Student: What surface does this 84-residue minibinder cover on its target, the dTDP-4-amino-4,6-dideoxyglucose formyltransferase of Mycobacterium bovis?

The target sequence is: MTILILTDNVHAHALAVDLQARHGDMDVYQSPIGQLPGVPRCDVAERVAEIVERYDLVLSFHCKQRFPAALIDGVRCVNVHPGFNPYNRGWFPQVFSIIDGQKVGVTIHEIDDQLDHGPIIAQRECAIESWDSSGSVYARLMDIERELVLEHFDAIRDGSYTAKSPATEGNLNLKKDFEQLRRLDLNERGTFGHFLNRLRALTHDDFRNAWFVDASGRKVFVRVVLEPEKPAEA

The starting binder is: MSEKLREDIKALVFEKMVENGIPIDPENVKHLVEFLADLVIDVLEDPIEEAESDEEAYEVVRRTLEENPDMLQEFLPQSDYGGR

Predicted structure:
């Protein structure tokens, strides 16, 4: 059993390296557009025939390169996604779930021709608390991802799982949907809850996501800090 | 969208990468230009589709990148942030 792991994410790469150390016989690469220092690159679009011949399984751990149909058809391809499919598929699931209240979590699924759409192997929900931001939810998603992948790895490797298609198509968010959230309209009316959810969904570490234009025409970036009176128990 | 318009947008994205100080690595620049161009096209899908000609669509993209010099830097792959 020879496994190819493709990852463009620093947390997912750390998990891939740990899997390689524990289980052997796997190669770990980033895609051609990945920004991981010192990690070798693999262009899956240019190497389909080689990959299909050499590998029994291809794992996408947050890979930014789309897998071509010939690859999906030629070898078993499995994705690990920080969302709770079919809810808020696509870009930044925790952002949209903070806003709309839909579930977020980690989904391990077979890859088909649609974004985050294929038959589900395993899932685990991540609870969102009223003091969470995109950054804090994402940090827990990475912990859950590691646990879920390690728990199911033997079944993923051997193909001994039963994958099930979701009951509904759910919904899909694109990069443009996230970009539309970033601009805050100072004249927008709503509840404090609505605006707190928007702001905390757009707060992620030092990223300058949310902004408004002030009376002088200056762009002003916004991040929020929310603290519960007594922290939830770990 | 026509192949010529797409190639023209890719050339524009490369030009703006250089102008805006995004590091150019010869080993991956072609893929990065394609990735950023695809994102720009996706984000600007509506005004591009509303354009009456390829020349008008190109100008929409050019003006957007000129007026938003940080856009391509912000669109670079974020290895420590979720999403596609």
């Amino acid at each position: 059993m020879t496994i190819l792991i493709l990852t463009d994410n620093v947390h997912a790469h750390a998990l891939a390296v740990d899997l390689q150390a524990r289980h052997g016989d796997m190669d770990v690469y980033q895609s051609p557009i990945g920004q991981l220092p010192g990690v070798p690159r693999c262009d899956v679009a240019e190497r389909v025939a080689e990959i299909v011949e050499r590998y029994d399984l291809v794992l996408s751990f947050h890979c930014k390169q789309r897998f071509p149909a010939a690859l999906i058809d030629g070898v078993r391809c499995v994705n690990v996604h920080p969302g709770f499919n079919p809810y808020n598929r696509g870009w930044f699931p925790q952002v949209f779930s903070i806003i709309d209240g839909q579930k977020v979590g980690v989904t391990i699924h077979e890859i088909d021709d649609q974004l985050d759409h294929g038959p589900i192997i395993a899932q685990r929900e991540c609870a969102i608390e009223s003091w969470d931001s995109s950054g804090s939810v994402y940090a827990r998603l990475m912990d859950i991802e590691r646990e879920l992948v390690l728990e199911h790895f033997d079944a993923i490797r051997d193909g001994s799982y039963t994958a099930k298609s979701p009951a509904t198509e759910g919904n899909l968010n694109l990069k443009k949907d996230f970009e539309q959230l970033r601009r805050l309209d100072l004249n927008e009316r709503g509840t404090f809850g609505h605006f707190l959810n928007r702001l905390r969904a757009l707060t992620h570490d030092d990223f300058r996501n949310a902004w408004f234009v002030d009376a002088s025409g200056r762009k002003v970036f916004v991040r929020v800090v929310l603290e519960p009176e007594k922290p939830a128990e770990a | 969208m026509s192949e010529k318009l797409r190639e023209d947008i890719k050339a524009l994205v490369f030009e703006k990468m250089v102008e805006n100080g995004i590091p150019i690595d010869p080993e991956n620049v072609k893929h990065l230009v394609e990735f950023l161009a695809d994102l720009v096209i996706d984000v600007l899908e509506d005004p591009i589709e509303e354009a009456e000609s390829d020349e008008e669509a190109y100008e929409v993209v050019r003006r957007t990148l000129e007026e938003n010099p940080d856009m391509l830097q912000e669109f670079l792959p974020q290895s420590d942030y979720g999403g596609r």

Tutor: It covers several loops bearing aromatic residues, and a charged helix carrying the target's K175, K176, E179 and R182. All structures and outcomes here are computed predictions, plausible but not verified by measurement.

Student: The first trial is L32K. The binder's L32, in helix 2, only grazes target I33 and Q35. Would this variant bind less well than the baseline, our best design so far?

Tutor: No, it is predicted to bind about as well. The lysine rests against target I33, but the starting design stays the baseline.

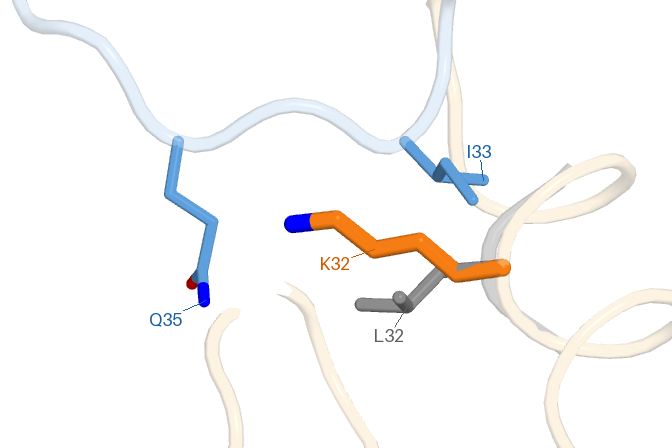
L32K beside target I33 and Q35, with the old side chain gray, the new one orange and target residues blue. These views use one predicted model apiece and draw its polar contacts as dashes; the description keeps to bonds found in a majority of the models.

Student: Binder L39 lies against target W91 and K175. Can L39K out-bind the baseline?

Tutor: No, it is predicted to fall far short, and no reliable bound arrangement emerges. A positive charge probably suits this spot poorly, between an aromatic ring and another lysine.

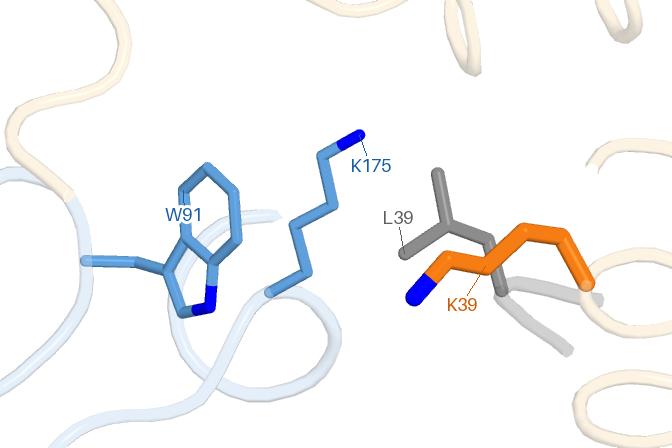
L39K beside target W91 and K175.

Student: Is binding preserved if that leucine, touching target W91 and K175, undergoes L39I instead?

Tutor: Yes, predicted binding is essentially preserved. Isoleucine keeps the K175 contact and loses W91, suggesting that hydrophobic character matters more than exact shape. A tie leaves the baseline unchanged.

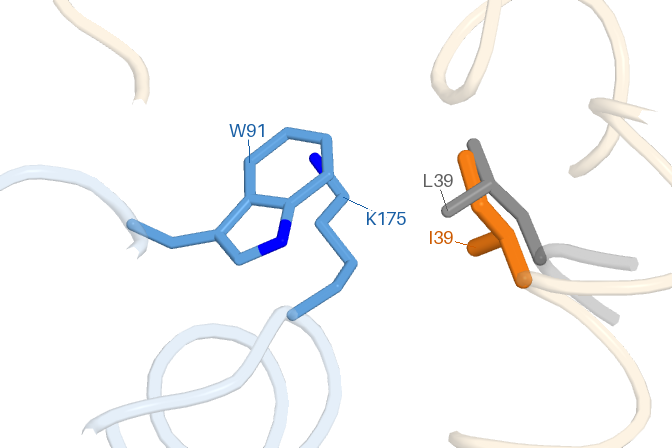
L39I beside target W91 and K175.

Student: Binder Y81, in helix 4, nestles against target F92, H204 and F207. Would Y81R bind less well?

Tutor: No, about as well, by prediction. Arginine keeps F92 and F207 and hydrogen-bonds to target N209, while its backbone bonds to H204. Nearby positive charges on target K175 and R182 may offset the gains.

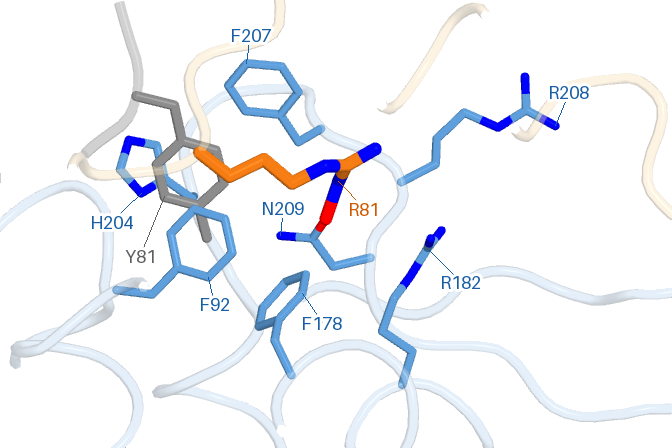
Y81R among target F92, F178, R182, H204, F207 and N209.

Student: Binder D42, in helix 2, just brushes target K176. Can D42E out-bind the baseline?

Tutor: Yes, it is predicted to. Glutamate lies along target L174 and K176 and hydrogen-bonds to the backbone of K175 and K176. Its extra carbon probably helps it reach the start of that helix, where exposed backbone NH groups welcome a carboxylate. D42E joins the baseline.

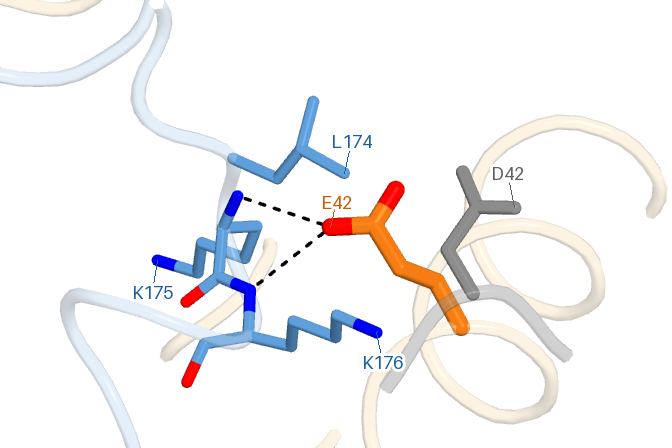
D42E beside target L174, K175 and K176.

Student: Next door, binder V43 touches target K176 and E179. Is binding preserved with V43Q?

Tutor: Yes, it is essentially unchanged in the model. Glutamine touches only E179, and its amide brings no apparent benefit, so valine stays.

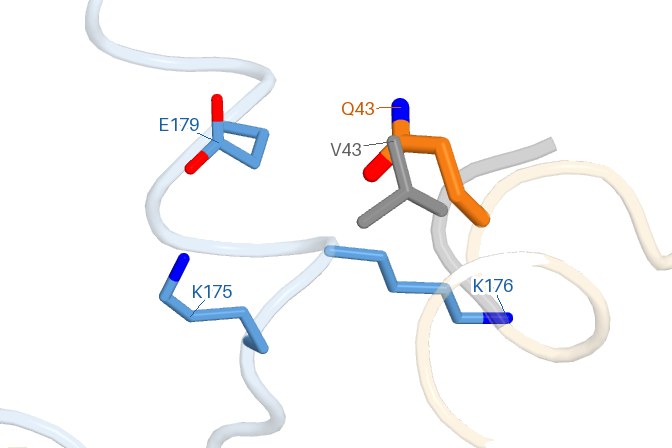
V43Q beside target K175, K176 and E179.

Student: Binder P77, in helix 4, sits against target I33 and K64. Would P77R weaken binding?

Tutor: No, it is expected to bind better. The binder shifts position, and arginine forms a salt bridge with target D206 and leans on F207. Binder Q78 and S79 also gain hydrogen bonds, so the charge pair and the new seating may both contribute. P77R is carried forward.

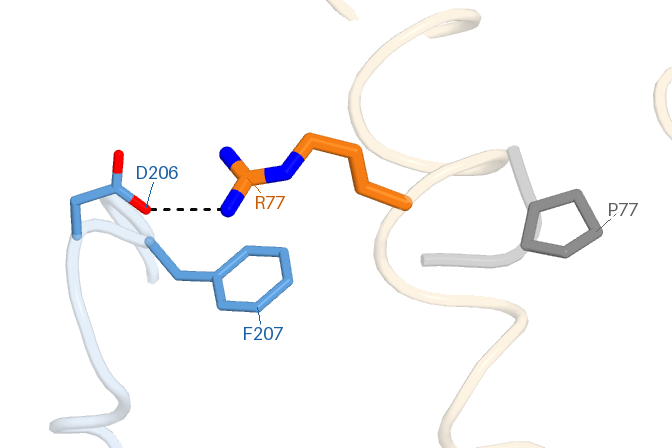
P77R beside target D206 and F207, with the old binder overlaid on the new pose.

Student: Binder Y81 now touches target F92, Y138, H204 and F207. Can Y81D beat this baseline?

Tutor: No, the prediction is a tie. Aspartate keeps Y138 and H204 and hydrogen-bonds to the latter. That may help compensate for lost aromatic contacts and the like charge of target D205 nearby.

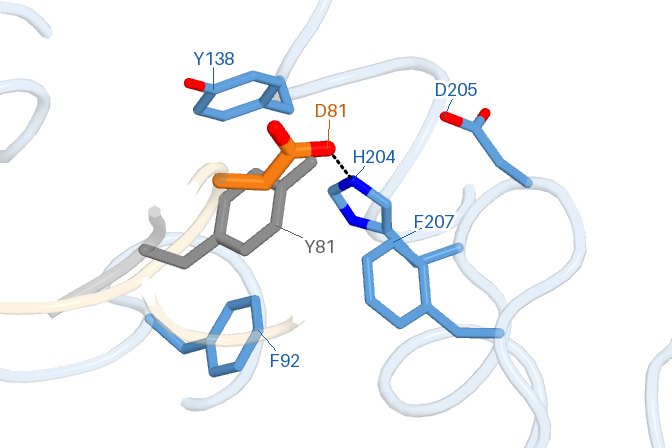
Y81D among target F92, Y138, H204, D205 and F207.

Student: Binder E42 lies against target L174, K175 and K176, with its hydrogen bonds to their stretch of backbone. Is binding preserved with E42W?

Tutor: No, predicted binding is reduced. Tryptophan touches target W91 instead, which apparently cannot make up for the carboxylate's hold on the helix. Glutamate stays.

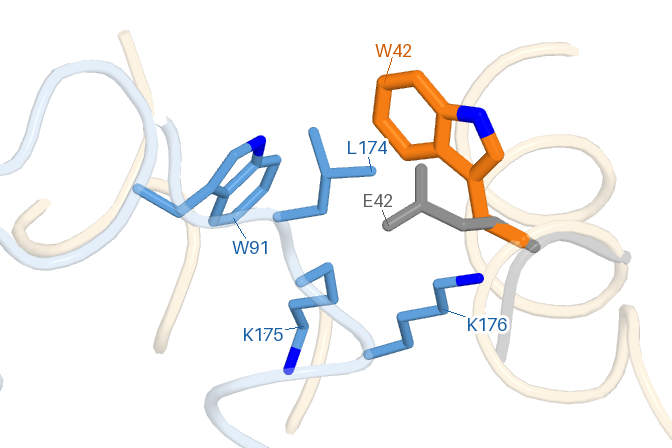
E42W with target W91, L174, K175 and K176.

Student: Binder F75, in helix 4, rests on target K175 and E179. Would F75H bind less well?

Tutor: No, it is predicted to bind slightly better. Histidine keeps the E179 contact and hydrogen-bonds to K175, so a small polar ring may suit this charged patch. The replacement enters the baseline.

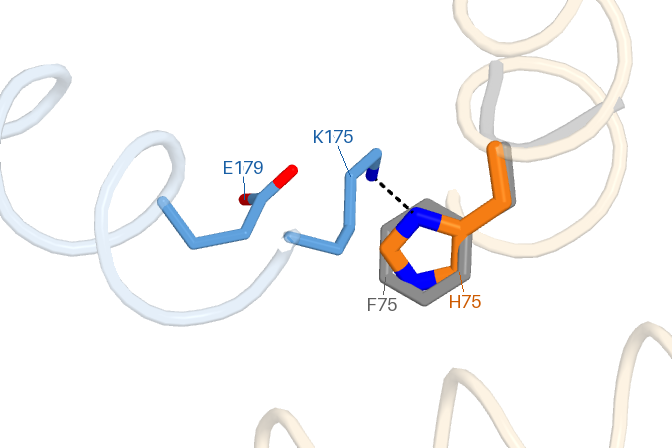
F75H beside target K175 and E179.

Student: Binder Y81 still touches target F92, Y138, H204 and F207, and now hydrogen-bonds to N209. Can Y81L out-bind the baseline?

Tutor: No, it falls short in the model. Leucine loses Y138 and the hydrogen bond. Since arginine and aspartate each made a hydrogen bond and tied on earlier baselines, a polar group seems useful here.

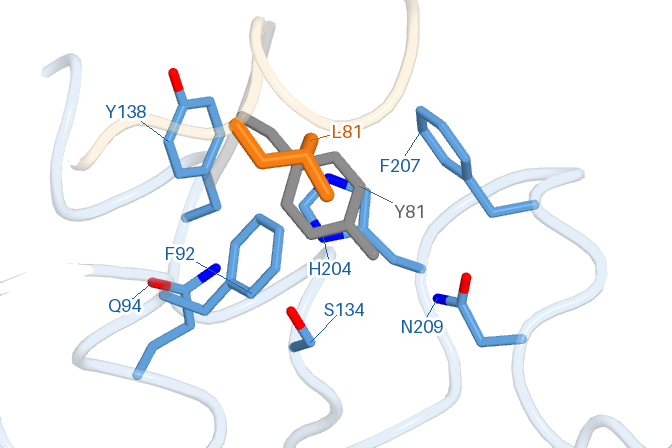
Y81L among target F92, Y138, H204, F207 and N209.

Student: Binder V43 now touches only target E179. Is binding preserved with V43L?

Tutor: No, it is computed to weaken. Leucine also touches E179, so its own contacts don't explain the drop. Losses elsewhere, including binder E42's contact with target L174, may contribute.

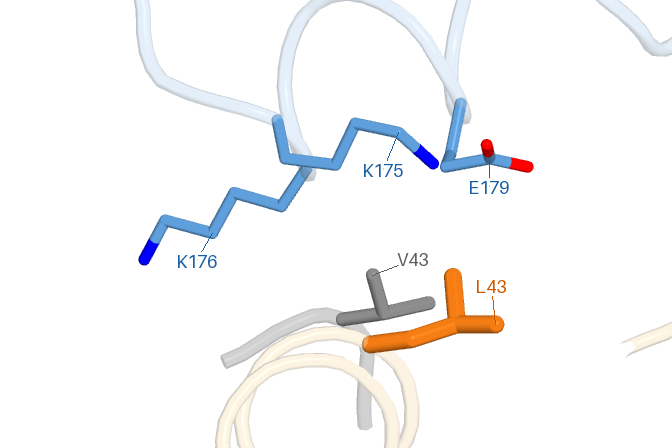
V43L beside target K175, K176 and E179.

Student: R84, in the binder's terminal loop, lies against target W91 and L115. Would R84V bind less well?

Tutor: No, it is expected to bind about as well. Valine keeps both contacts and adds target G90, suggesting that the charge is dispensable. The baseline retains arginine.

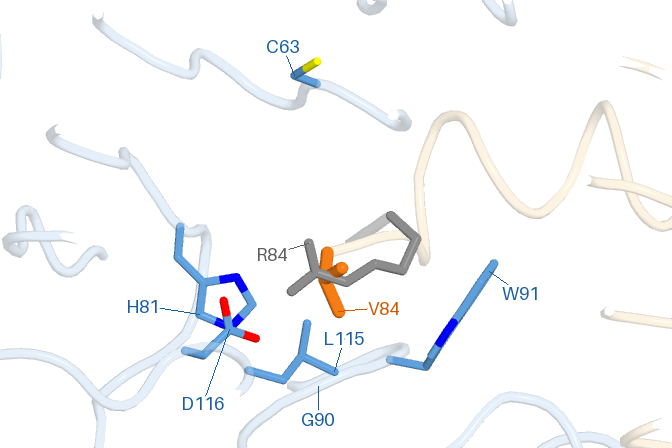
R84V near target G90, W91, L115 and D116.

Student: Binder H75 hydrogen-bonds to target K175 and touches E179. Can H75Y out-bind the baseline?

Tutor: No, they tie in the prediction. Tyrosine touches both residues without the hydrogen bond, which suggests that bond is a modest contribution. Histidine stays.

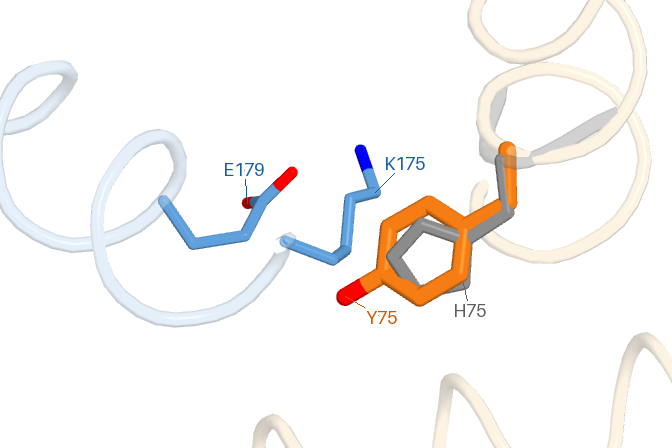
H75Y beside target K175 and E179.

Student: Binder E42 touches target L174 and K176 and bonds to the backbone of K175 and K176. Is binding preserved on reverting it with E42D?

Tutor: No, predicted binding is slightly reduced. Aspartate makes the same hydrogen bonds in this setting but loses the packing, so glutamate's remaining advantage probably comes from its longer chain lying against the target.

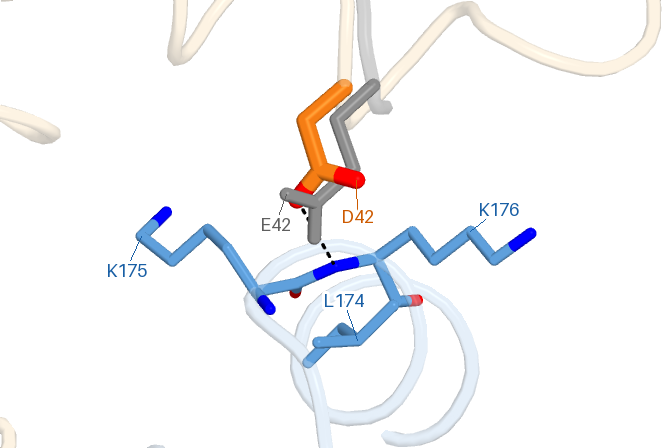
E42D beside target L174, K175 and K176.

Student: Which design comes out best overall?

Tutor: The one carrying D42E, F75H and P77R. It is predicted to bind far better than the start, with a confidently modelled interface.

Its sequence is: MSEKLREDIKALVFEKMVENGIPIDPENVKHLVEFLADLVIEVLEDPIEEAESDEEAYEVVRRTLEENPDMLQEHLRQSDYGGR

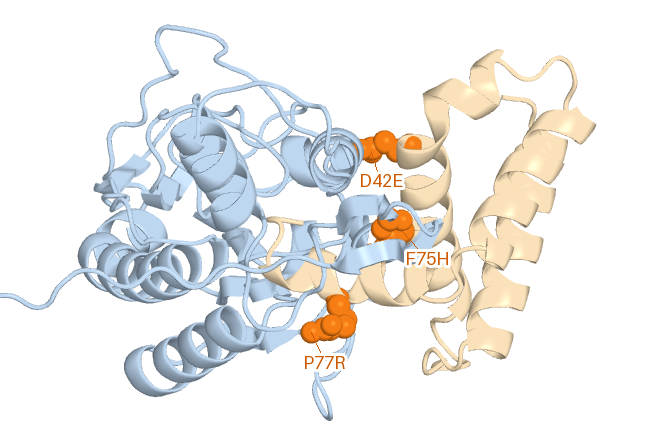
The final complex, with the target pale blue, the binder pale orange and side chains that differ from the start as orange spheres.

Student: So what does this target want from a binder?

Tutor: On binder helix 2, the predictions favor a hydrophobic residue at 39, leucine or isoleucine, near target W91 and K175. They also favor glutamate at 42, where it can both bond to the backbone of target K175 and K176 and lie against L174.

On helix 4, they favor arginine at 77 to pair with target D206, and mildly prefer histidine to phenylalanine at 75, with tyrosine about equal to histidine. Position 81 seems to want a side chain that can hydrogen-bond as well as pack. Binder positions 32 and 84 each tolerate the one replacement tried, and 43 accepts valine or glutamine.

The predictions argue most strongly against lysine at 39. They also disfavor tryptophan at 42 and leucine at 43 or 81, and count slightly against shortening 42 to aspartate in the final design.